# Substitutions in a nanobody against a protease inhibitor I9 family protein

The target, a protease inhibitor I9 family protein from a Chloroflexota bacterium: MEILDELRVRLEKNPSATVNLIVRTQDDPRNHAAHLESRGITIRHTYSLISGIAIQAAASDALALAREPWVISMEEDKVVHTL

The starting nanobody: QVQLVESGGGLVQAGDSLRLSCAASGRTSSIRLMAWFRQAPGKEREFVAAIYLRYGDTYYADSVRGRFTISKDNAKNTVNLRMNSLKSEDTAIYYCAALEGIPDSISDLNRGEYYWGQGTQVTVSS

Predicted structure:
């Protein structure tokens, strides 16, 4: 699982903070929607092109998600989704 | 705010290889994807290849898969298209394109609000 050290540290430092992330998945991201919803994680958008899901979650929930075998990478979603 | 300059076009024989380059300048930090399109005489501009810059994932039109390779040079803010086994039907103006958003799917690659280069001519003679 790939994550920039700066982002990982920020998530660990602020576990209750709400963060917007793009999570890339091993397979079709739609296969994981139920799992994300069961954790109370908001799904903002899905991308078949990059096999990714834009989520909104508590930082602690994102860190727990990073341990899932189907999670390839996490990056901060800094740009508003347009188009 | 983003300028794209293509180079490397020319006249070649069928079966030859050619390498196109695209240099990006301006506000490039917001660019998520770079692509090549082409337009043959009397045809609509068509998608050729794209690269998602952060992770290097590549996408190809079926007509070029296995013959063309898109790649990036992180040090130079450039994207390249290596074209092998060229055919006469590859004759076209080739355009570099850049996109700030993330397309939902491969079919959406044709519909983005791209920044466009001026194009470079590739002519493949038999």
């Amino acid at each position: 699982m790939e994550i920039l050290d700066e982002l990982r540290v920020r998530l660990e430092k602020n576990p209750s903070a709400t963060v917007n992330l793009i999570v890339r998945t091993q397979d079709d991201p739609r296969n994981h929607a139920a799992h994300l919803e069961s954790r109370g994680i908001t799904i903002r958008h899905t991308y078949s092109l990059i096999s990714g899901i834009a989520i909104q979650a508590a930082a602690s929930d994102a860190l727990a998600l990073a341990r899932e075998p189907w999670v390839i990478s996490m990056e901060e979603d800094k740009v508003v989704h347009t188009l | 705010q983003v300028q794209l300059v293509e180079s490397g076009g020319g006249l070649v024989q069928a079966g030859d290889s050619l390498r196109l380059s695209c240099a990006a300048s301006g506000r490039t930090s917001s660019i998520r994807l770079m692509a090549w399109f082409r337009q043959a005489p009397g045809k609509e501009r068509e998608f050729v290849a794209a690269i998602y810059l952060r992770y290097g994932d590549t996408y190809y039109a079926d007509s070029v898969r296995g013959r063309f390779t898109i790649s990036k040079d992180n040090a130079k803010n450039t994207v390249n298209l290596r074209m092998n086994s060229l055919k006469s039907e590859d004759t076209a103006i080739y355009y570099c394109a850049a996109l700030e958003g993330i397309p939902d799917s491969i079919s959406d690659l044709n519909r983005g609000e791209y920044y466009w280069g001026q194009g470079t001519q590739v002519t493949v003679s038999s």

Numbering runs sequentially along each chain and follows no antibody scheme. Target residues are always marked as such, and all others belong to the nanobody.

The site spans strands and loops. A hydrophobic patch at target Y47, L49 and I50 meets Y52 and Y59 of CDR2 and I102, P103, I106 and L109 of CDR3, while D104 pairs its backbone with that of target S48 and L49. On the polar side, target R24, S73 and E75 face R54, Y55 and D57 of CDR2.

All structures and binding outcomes here are computed, not measured. Each variant is made from, and compared with, the parent sequence, meaning the best design so far.

## 1. Y55→H/I102→F/S105→G

Would Y55→H/I102→F/S105→G make a stronger or a weaker binding candidate? Weaker, by prediction. H55 keeps the tyrosine's contact with target R24 but drops its hydrogen bonds to target S73 and E75. F102 reaches target I22, G105 stays peripheral, and I106 leaves target L49. The lost bonds may outweigh the added packing, though no substitution is tested alone.

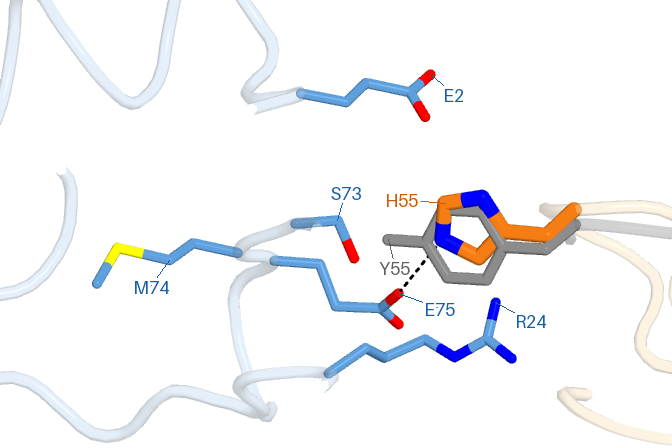
Y55→H near target R24, S73 and E75, with the old side chain gray, the new one orange and target residues blue. The close-ups each come from a single predicted structure, whose polar contacts are dashed; the text goes by what most predictions agree on, which may be fewer bonds.

## 2. Y55→D/Y59→I/S105→I

Is there any binding benefit from Y55→D/Y59→I/S105→I? None; the set is a predicted liability. The variant cannot be placed reliably, so its contacts are unknown. It removes CDR2 rings that lie against target R24 and L49, and smaller side chains plausibly cover those surfaces less well.

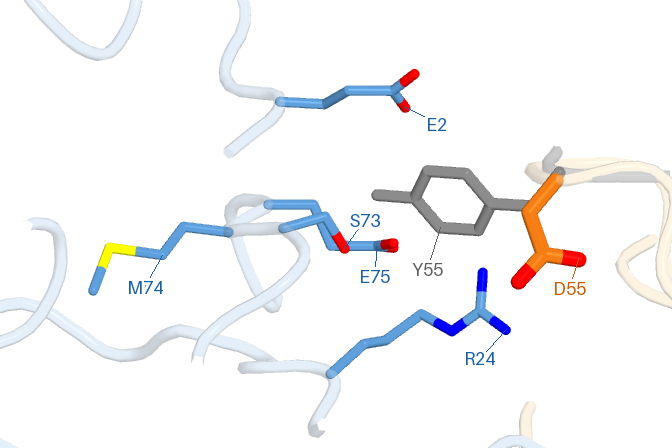
Y55→D, overlaid on the parent's pose, near target R24, S73 and E75.

## 3. R32→K/Y52→R/S105→G

Is binding preserved with R32→K/Y52→R/S105→G? No, it is predicted to fall sharply, and no dependable complex emerges. In the parent sequence, R32 of CDR1 and S105 only graze the target, whereas Y52 rests on target I50. Arginine there may be poorly suited to both that hydrophobic neighbor and the positive target R24.

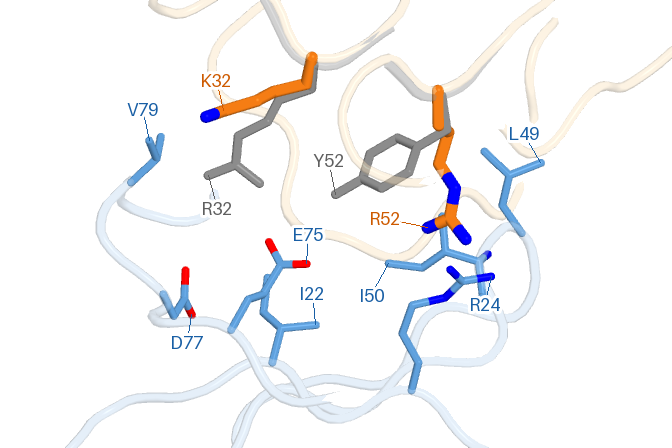
R32→K/Y52→R, overlaid on the parent's pose, near target I22, R24, I50 and E75.

## 4. Y59→W/I102→F

Does Y59→W/I102→F gain or lose affinity? Neither; predicted affinity is about the same. W59 trades a hydrogen bond to the backbone of target L49 for contact with target I50, and F102 adds target I22. Meanwhile Y55 loses its hydrogen bonds and I106 its packing, so gains and losses may cancel. The parent sequence stays.

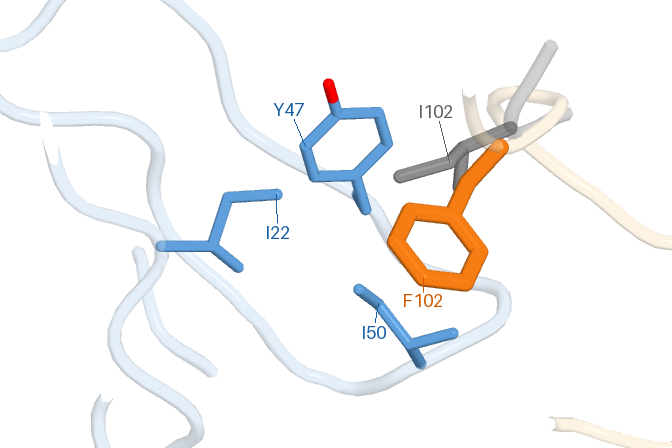
I102→F beside target I22, Y47 and I50.

## 5. Y59→G/L109→F

Would Y59→G/L109→F bind more strongly or more weakly? Far more weakly, the prediction suggests, with no trustworthy geometry. Both original residues lean on target L49. Glycine removes the ring and its hydrogen bond on one side, and phenylalanine may crowd the other.

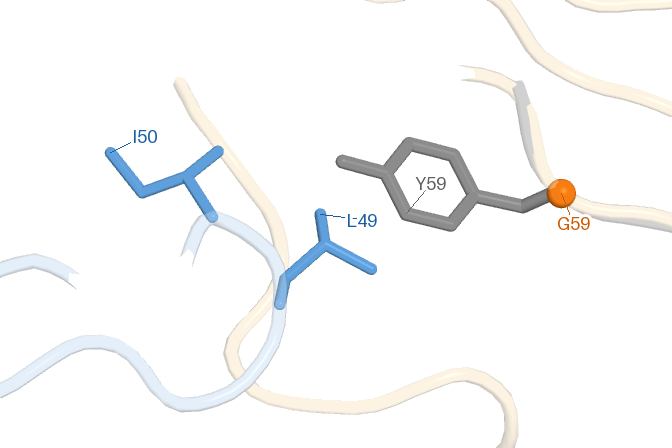
Y59→G, overlaid on the parent's pose, beside target L49 and I50.

## 6. D57→W/D104→S/I106→Y

Does D57→W/D104→S/I106→Y bring any benefit? No, it is a large predicted liability, and the new contacts are uncertain. Tryptophan cannot replace the salt bridge from D57 to target R24. Serine may also lose the contact of D104 with target H45, and tyrosine may be too bulky beside target L49.

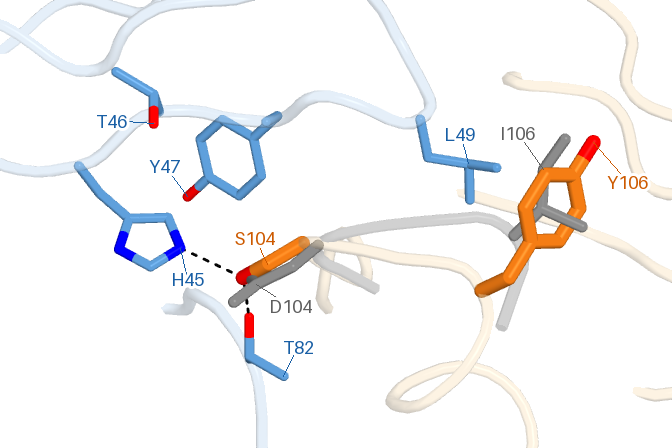
D104→S/I106→Y near target H45, Y47 and L49.

## 7. P103→L/N110→A

Does binding survive P103→L/N110→A? It is greatly reduced in the prediction, which settles on no clear arrangement. P103 sits against target L49, while N110 has no lasting target contact. Proline restricts the backbone, so its loss may loosen CDR3, although an indirect role for N110 remains possible.

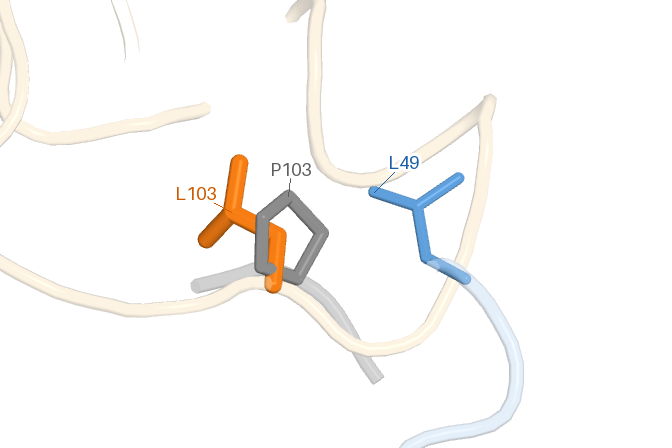
P103→L beside target L49.

## 8. R32→K/I102→F

Is affinity gained or lost with R32→K/I102→F? Neither; computed affinity is essentially conserved. Unlike the loosely engaged arginine, K32 touches target I22, forms a salt bridge with target E75 and bonds to the backbone of target E76. F102 also reaches target I22. However, R54 and Y55 lose their polar links to target E75, suggesting an exchange of partners with little net gain. Neither substitution is kept here.

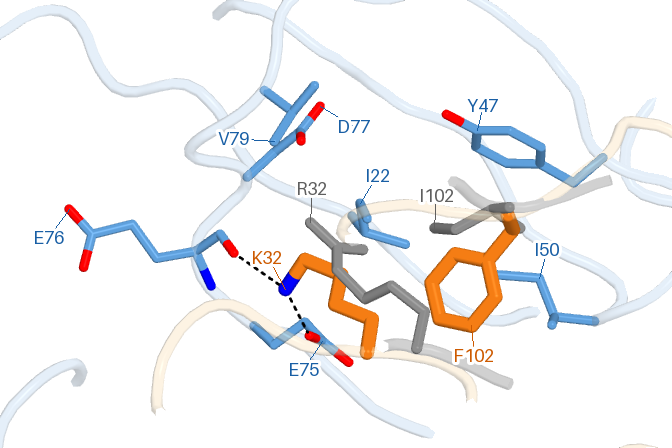
R32→K/I102→F among target I22, Y47, I50, E75 and E76.

## 9. P103→L/D104→N

Is P103→L/D104→N a stronger or a weaker candidate? Weaker, as modelled. N104 reproduces the aspartate's contacts with target H45, S48 and L49, but L103 only brushes the target L49 that proline lies against. R54 and Y55 also lose bonds to target E75, despite new polar contacts elsewhere. Losing proline is a plausible cause, consistent with variant 7.

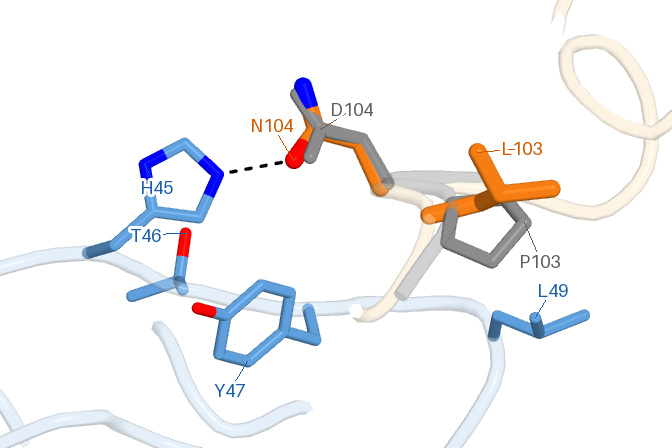
P103→L/D104→N near target H45, Y47 and L49.

## 10. R32→I/Y52→F/L109→P

Does binding benefit from R32→I/Y52→F/L109→P? No, the predicted penalty is large, and the complex is too uncertain to read. Proline may distort CDR3 where L109 meets target L49. The other substitutions remove a charge and a hydroxyl near the polar side of the site, and either could contribute.

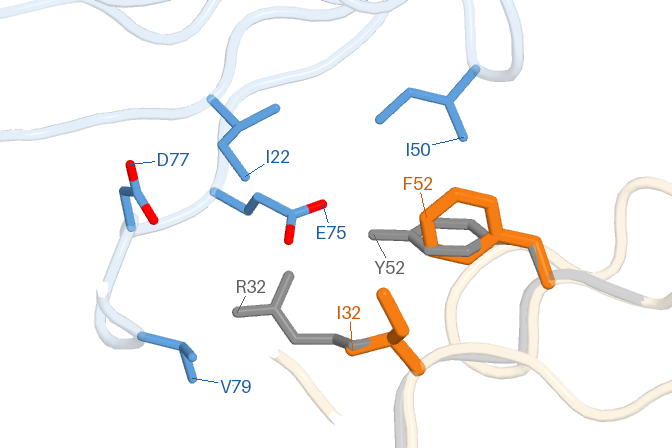
R32→I/Y52→F, overlaid on the parent's pose, near target I22, I50 and E75.

## 11. Y59→E/I102→V

Is binding maintained with Y59→E/I102→V? No, it is expected to drop steeply, and the variant has no reliable placement. Glutamate puts a charge where Y59 covers target L49, and valine shortens the side chain meeting target Y47 and I50. Both probably suit this hydrophobic patch poorly.

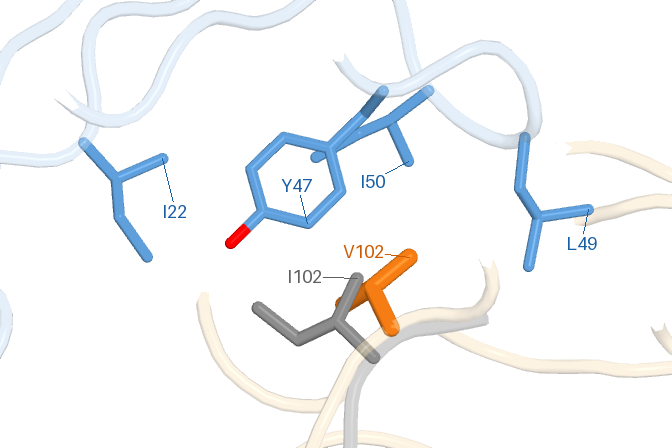
I102→V near target I22, Y47, L49 and I50.

## 12. S30→W/R32→K/D104→E

Does S30→W/R32→K/D104→E gain or lose affinity? It gains predicted affinity and becomes the parent sequence. In CDR1, S30 has no stable contact, but W30 lies against target E76 and K78. K32 engages target I22, E75 and E76, while R54 and Y55 again give up bonds to target E75. E104 keeps the backbone pairing but loses the hydrogen bond to target H45.

Elsewhere, E100 gains a salt bridge to target K78 and I102 reaches target I22. Since K32 brings no net gain in variant 8, the surface covered by the broad tryptophan ring is an attractive explanation, though it is not isolated.

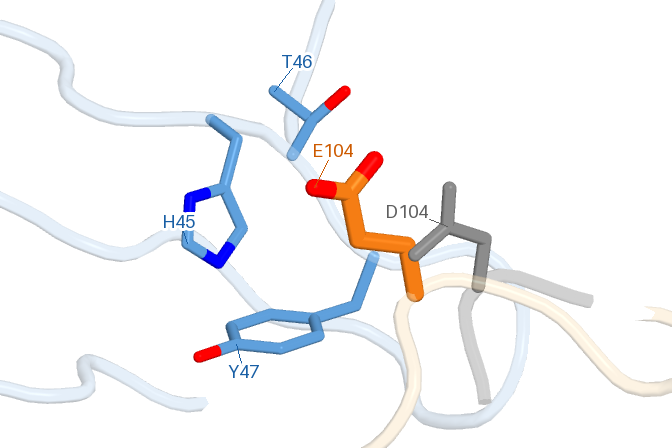
D104→E beside target H45, T46 and Y47.

## 13. Y52→F/D57→E/Y59→F

Would Y52→F/D57→E/Y59→F strengthen or weaken binding? Weaken it, by prediction. E57 retains the salt bridge to target R24, and both phenylalanines touch the hydrophobic patch. Without hydroxyls, however, position 52 loses its hydrogen bond to target E75 and position 59 its bond to the backbone of target L49. These losses, with no larger ring to compensate, may explain the decline.

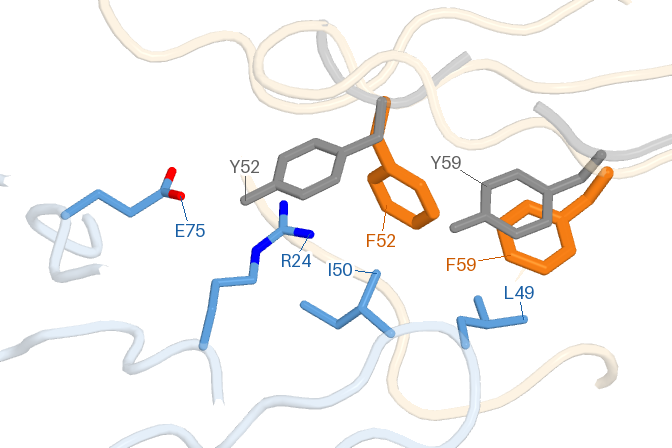
Y52→F/Y59→F near target R24, L49, I50 and E75.

## 14. L33→F/D57→G/E104→N

Is anything gained from L33→F/D57→G/E104→N? No, it is a computed liability. F33 in CDR1 adds packing against target L49 and I50, and N104 restores a hydrogen bond to target H45. Yet G57 abandons the salt bridge to target R24, and K32 and I106 lose packing. The missing bridge is a likely cost.

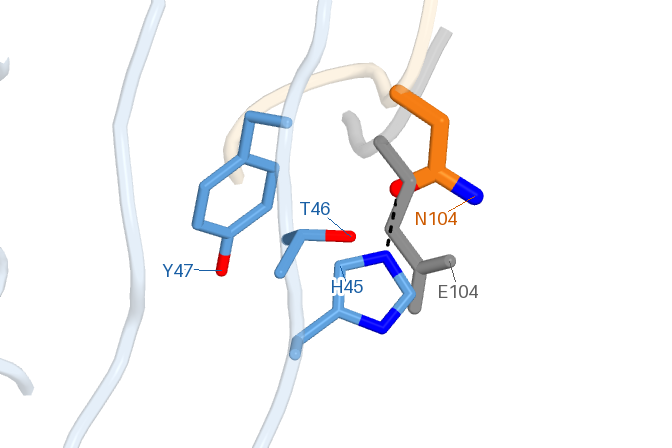
E104→N beside target H45, T46 and Y47.

## 15. Y55→H/I106→D

Is binding preserved with Y55→H/I106→D? Preserved and improved, according to the prediction, so both substitutions are carried forward. H55 keeps contact with target R24 and a hydrogen bond to target S73, D106 still touches target L49, and K32 adds packing against target E75. These small shifts do not clearly explain the gain. Unlike in variant 1, Y55 has no bond to target E75 left to lose, which may make histidine easier to accept.

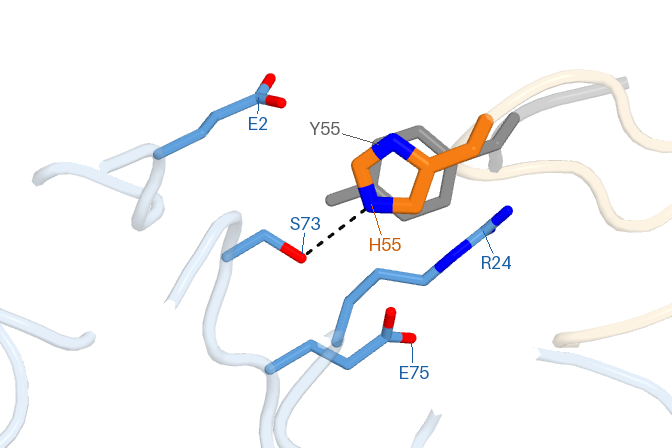
Y55→H near target E2, R24, S73 and E75.

## 16. Y59→N/P103→E

Does affinity rise or fall with Y59→N/P103→E? Predicted affinity falls a long way, leaving no credible picture of the complex. Both original rings shelter target L49. An amide and a carboxylate are probably poor replacements around a leucine, and CDR3 again loses its proline.

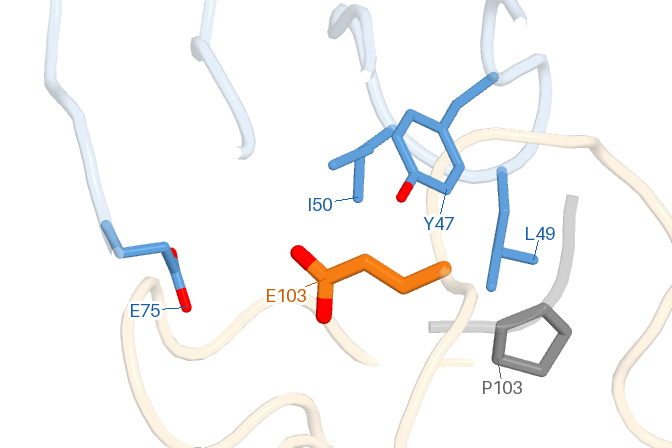
P103→E, overlaid on the parent's pose, near target Y47, L49 and I50.

## 17. Y59→W/I102→F

Would Y59→W/I102→F make the current parent sequence a stronger or a weaker candidate? Stronger, as modelled, and the pair is kept. W59 exchanges the tyrosine's hydrogen bond for coverage of both target L49 and I50. F102 adds target L49 to its contacts with target I22, Y47 and I50. R54 now lies against target L4 and E100 against target K78, while D106 draws back from target L49.

The same pair is neutral in variant 4, where Y55 loses hydrogen bonds. No such loss appears here, which may let the larger rings pay off.

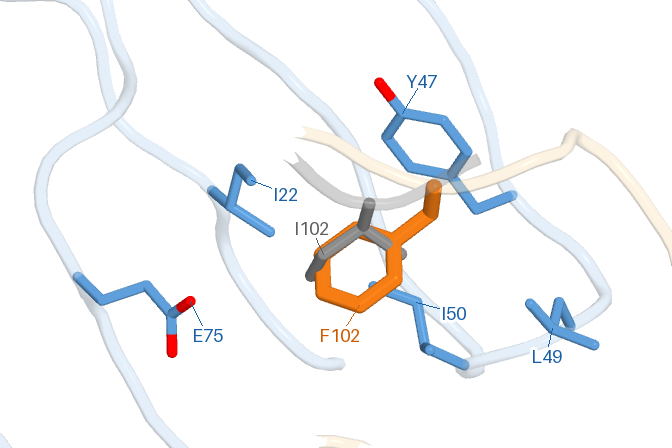
I102→F among target I22, Y47, L49 and I50.

## 18. D106→I/N110→G

Is there any binding benefit from D106→I/N110→G? No benefit and no harm are predicted, so the parent sequence stays. I106 regains packing against target L49, and position 110 remains without a lasting contact. Extra hydrophobic contact from position 106 seems to matter little in this setting.

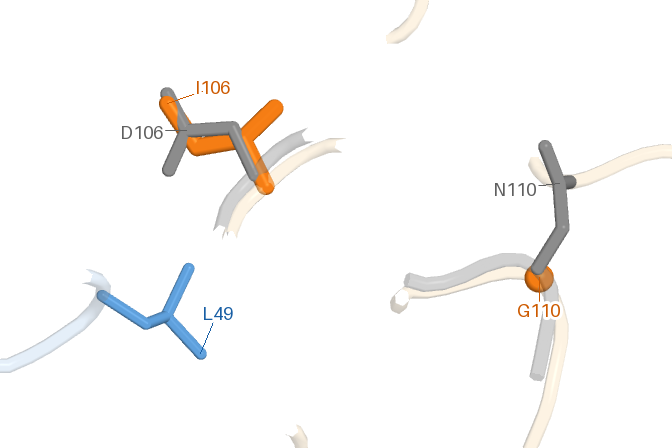
D106→I/N110→G with target L49.

## 19. W59→Y/E100→D/E104→Q

Does binding hold up with W59→Y/E100→D/E104→Q? No, it is predicted to be much reduced. Y59 recovers its hydrogen bond to the backbone of target L49 but leaves target I50, and R54 leaves target L4. D100 keeps the salt bridge to target K78, and Q104 keeps the backbone pairing. Reduced packing, a shorter acid or the lost charge could contribute, but the contacts do not account for so large a drop.

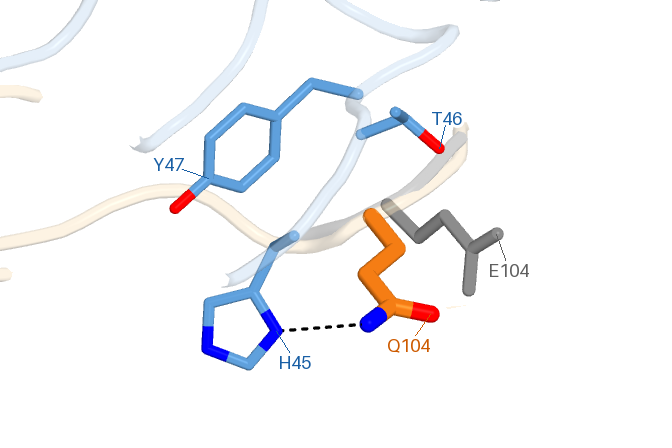
E104→Q beside target H45, T46 and Y47.

## The final design and what the target favors

The best design is variant 17: QVQLVESGGGLVQAGDSLRLSCAASGRTSWIKLMAWFRQAPGKEREFVAAIYLRHGDTWYADSVRGRFTISKDNAKNTVNLRMNSLKSEDTAIYYCAALEGFPESDSDLNRGEYYWGQGTQVTVSS

It carries S30→W/R32→K/Y55→H/Y59→W/I102→F/D104→E/I106→D. It is predicted to bind far better than the starting nanobody, and its interface is modelled with confidence.

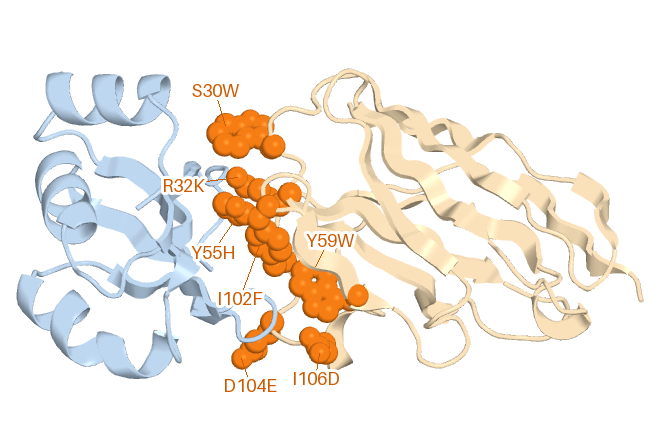
The final complex, with the target pale blue, the nanobody pale orange and side chains that differ from the start as orange spheres.

The predictions favor broad hydrophobic coverage of target I22, Y47, L49 and I50, supplied by large aromatics at 59 and 102 together with P103 and L109. Beside them, position 104 pairs with target S48 and L49 through its backbone. Several side chains preserve that pairing, and the best design uses glutamate.

Around this patch, they favor complementary charges: K32 and R54 toward target E75, D57 toward target R24, and E100 toward target K78. Y52 offers a hydroxyl to target E75, H55 lays a ring against target R24, and W30 extends the interface over target E76 to K78.

Variants fare worse when they include a small or non-aromatic residue at 59, replace P103, Y52 or L109, or remove the acid at 57, so these are the changes to avoid. Each is an inference from grouped substitutions, and context matters: the predictions favor H55 and the W59/F102 pair only in backgrounds that already carry W30, K32 and E104.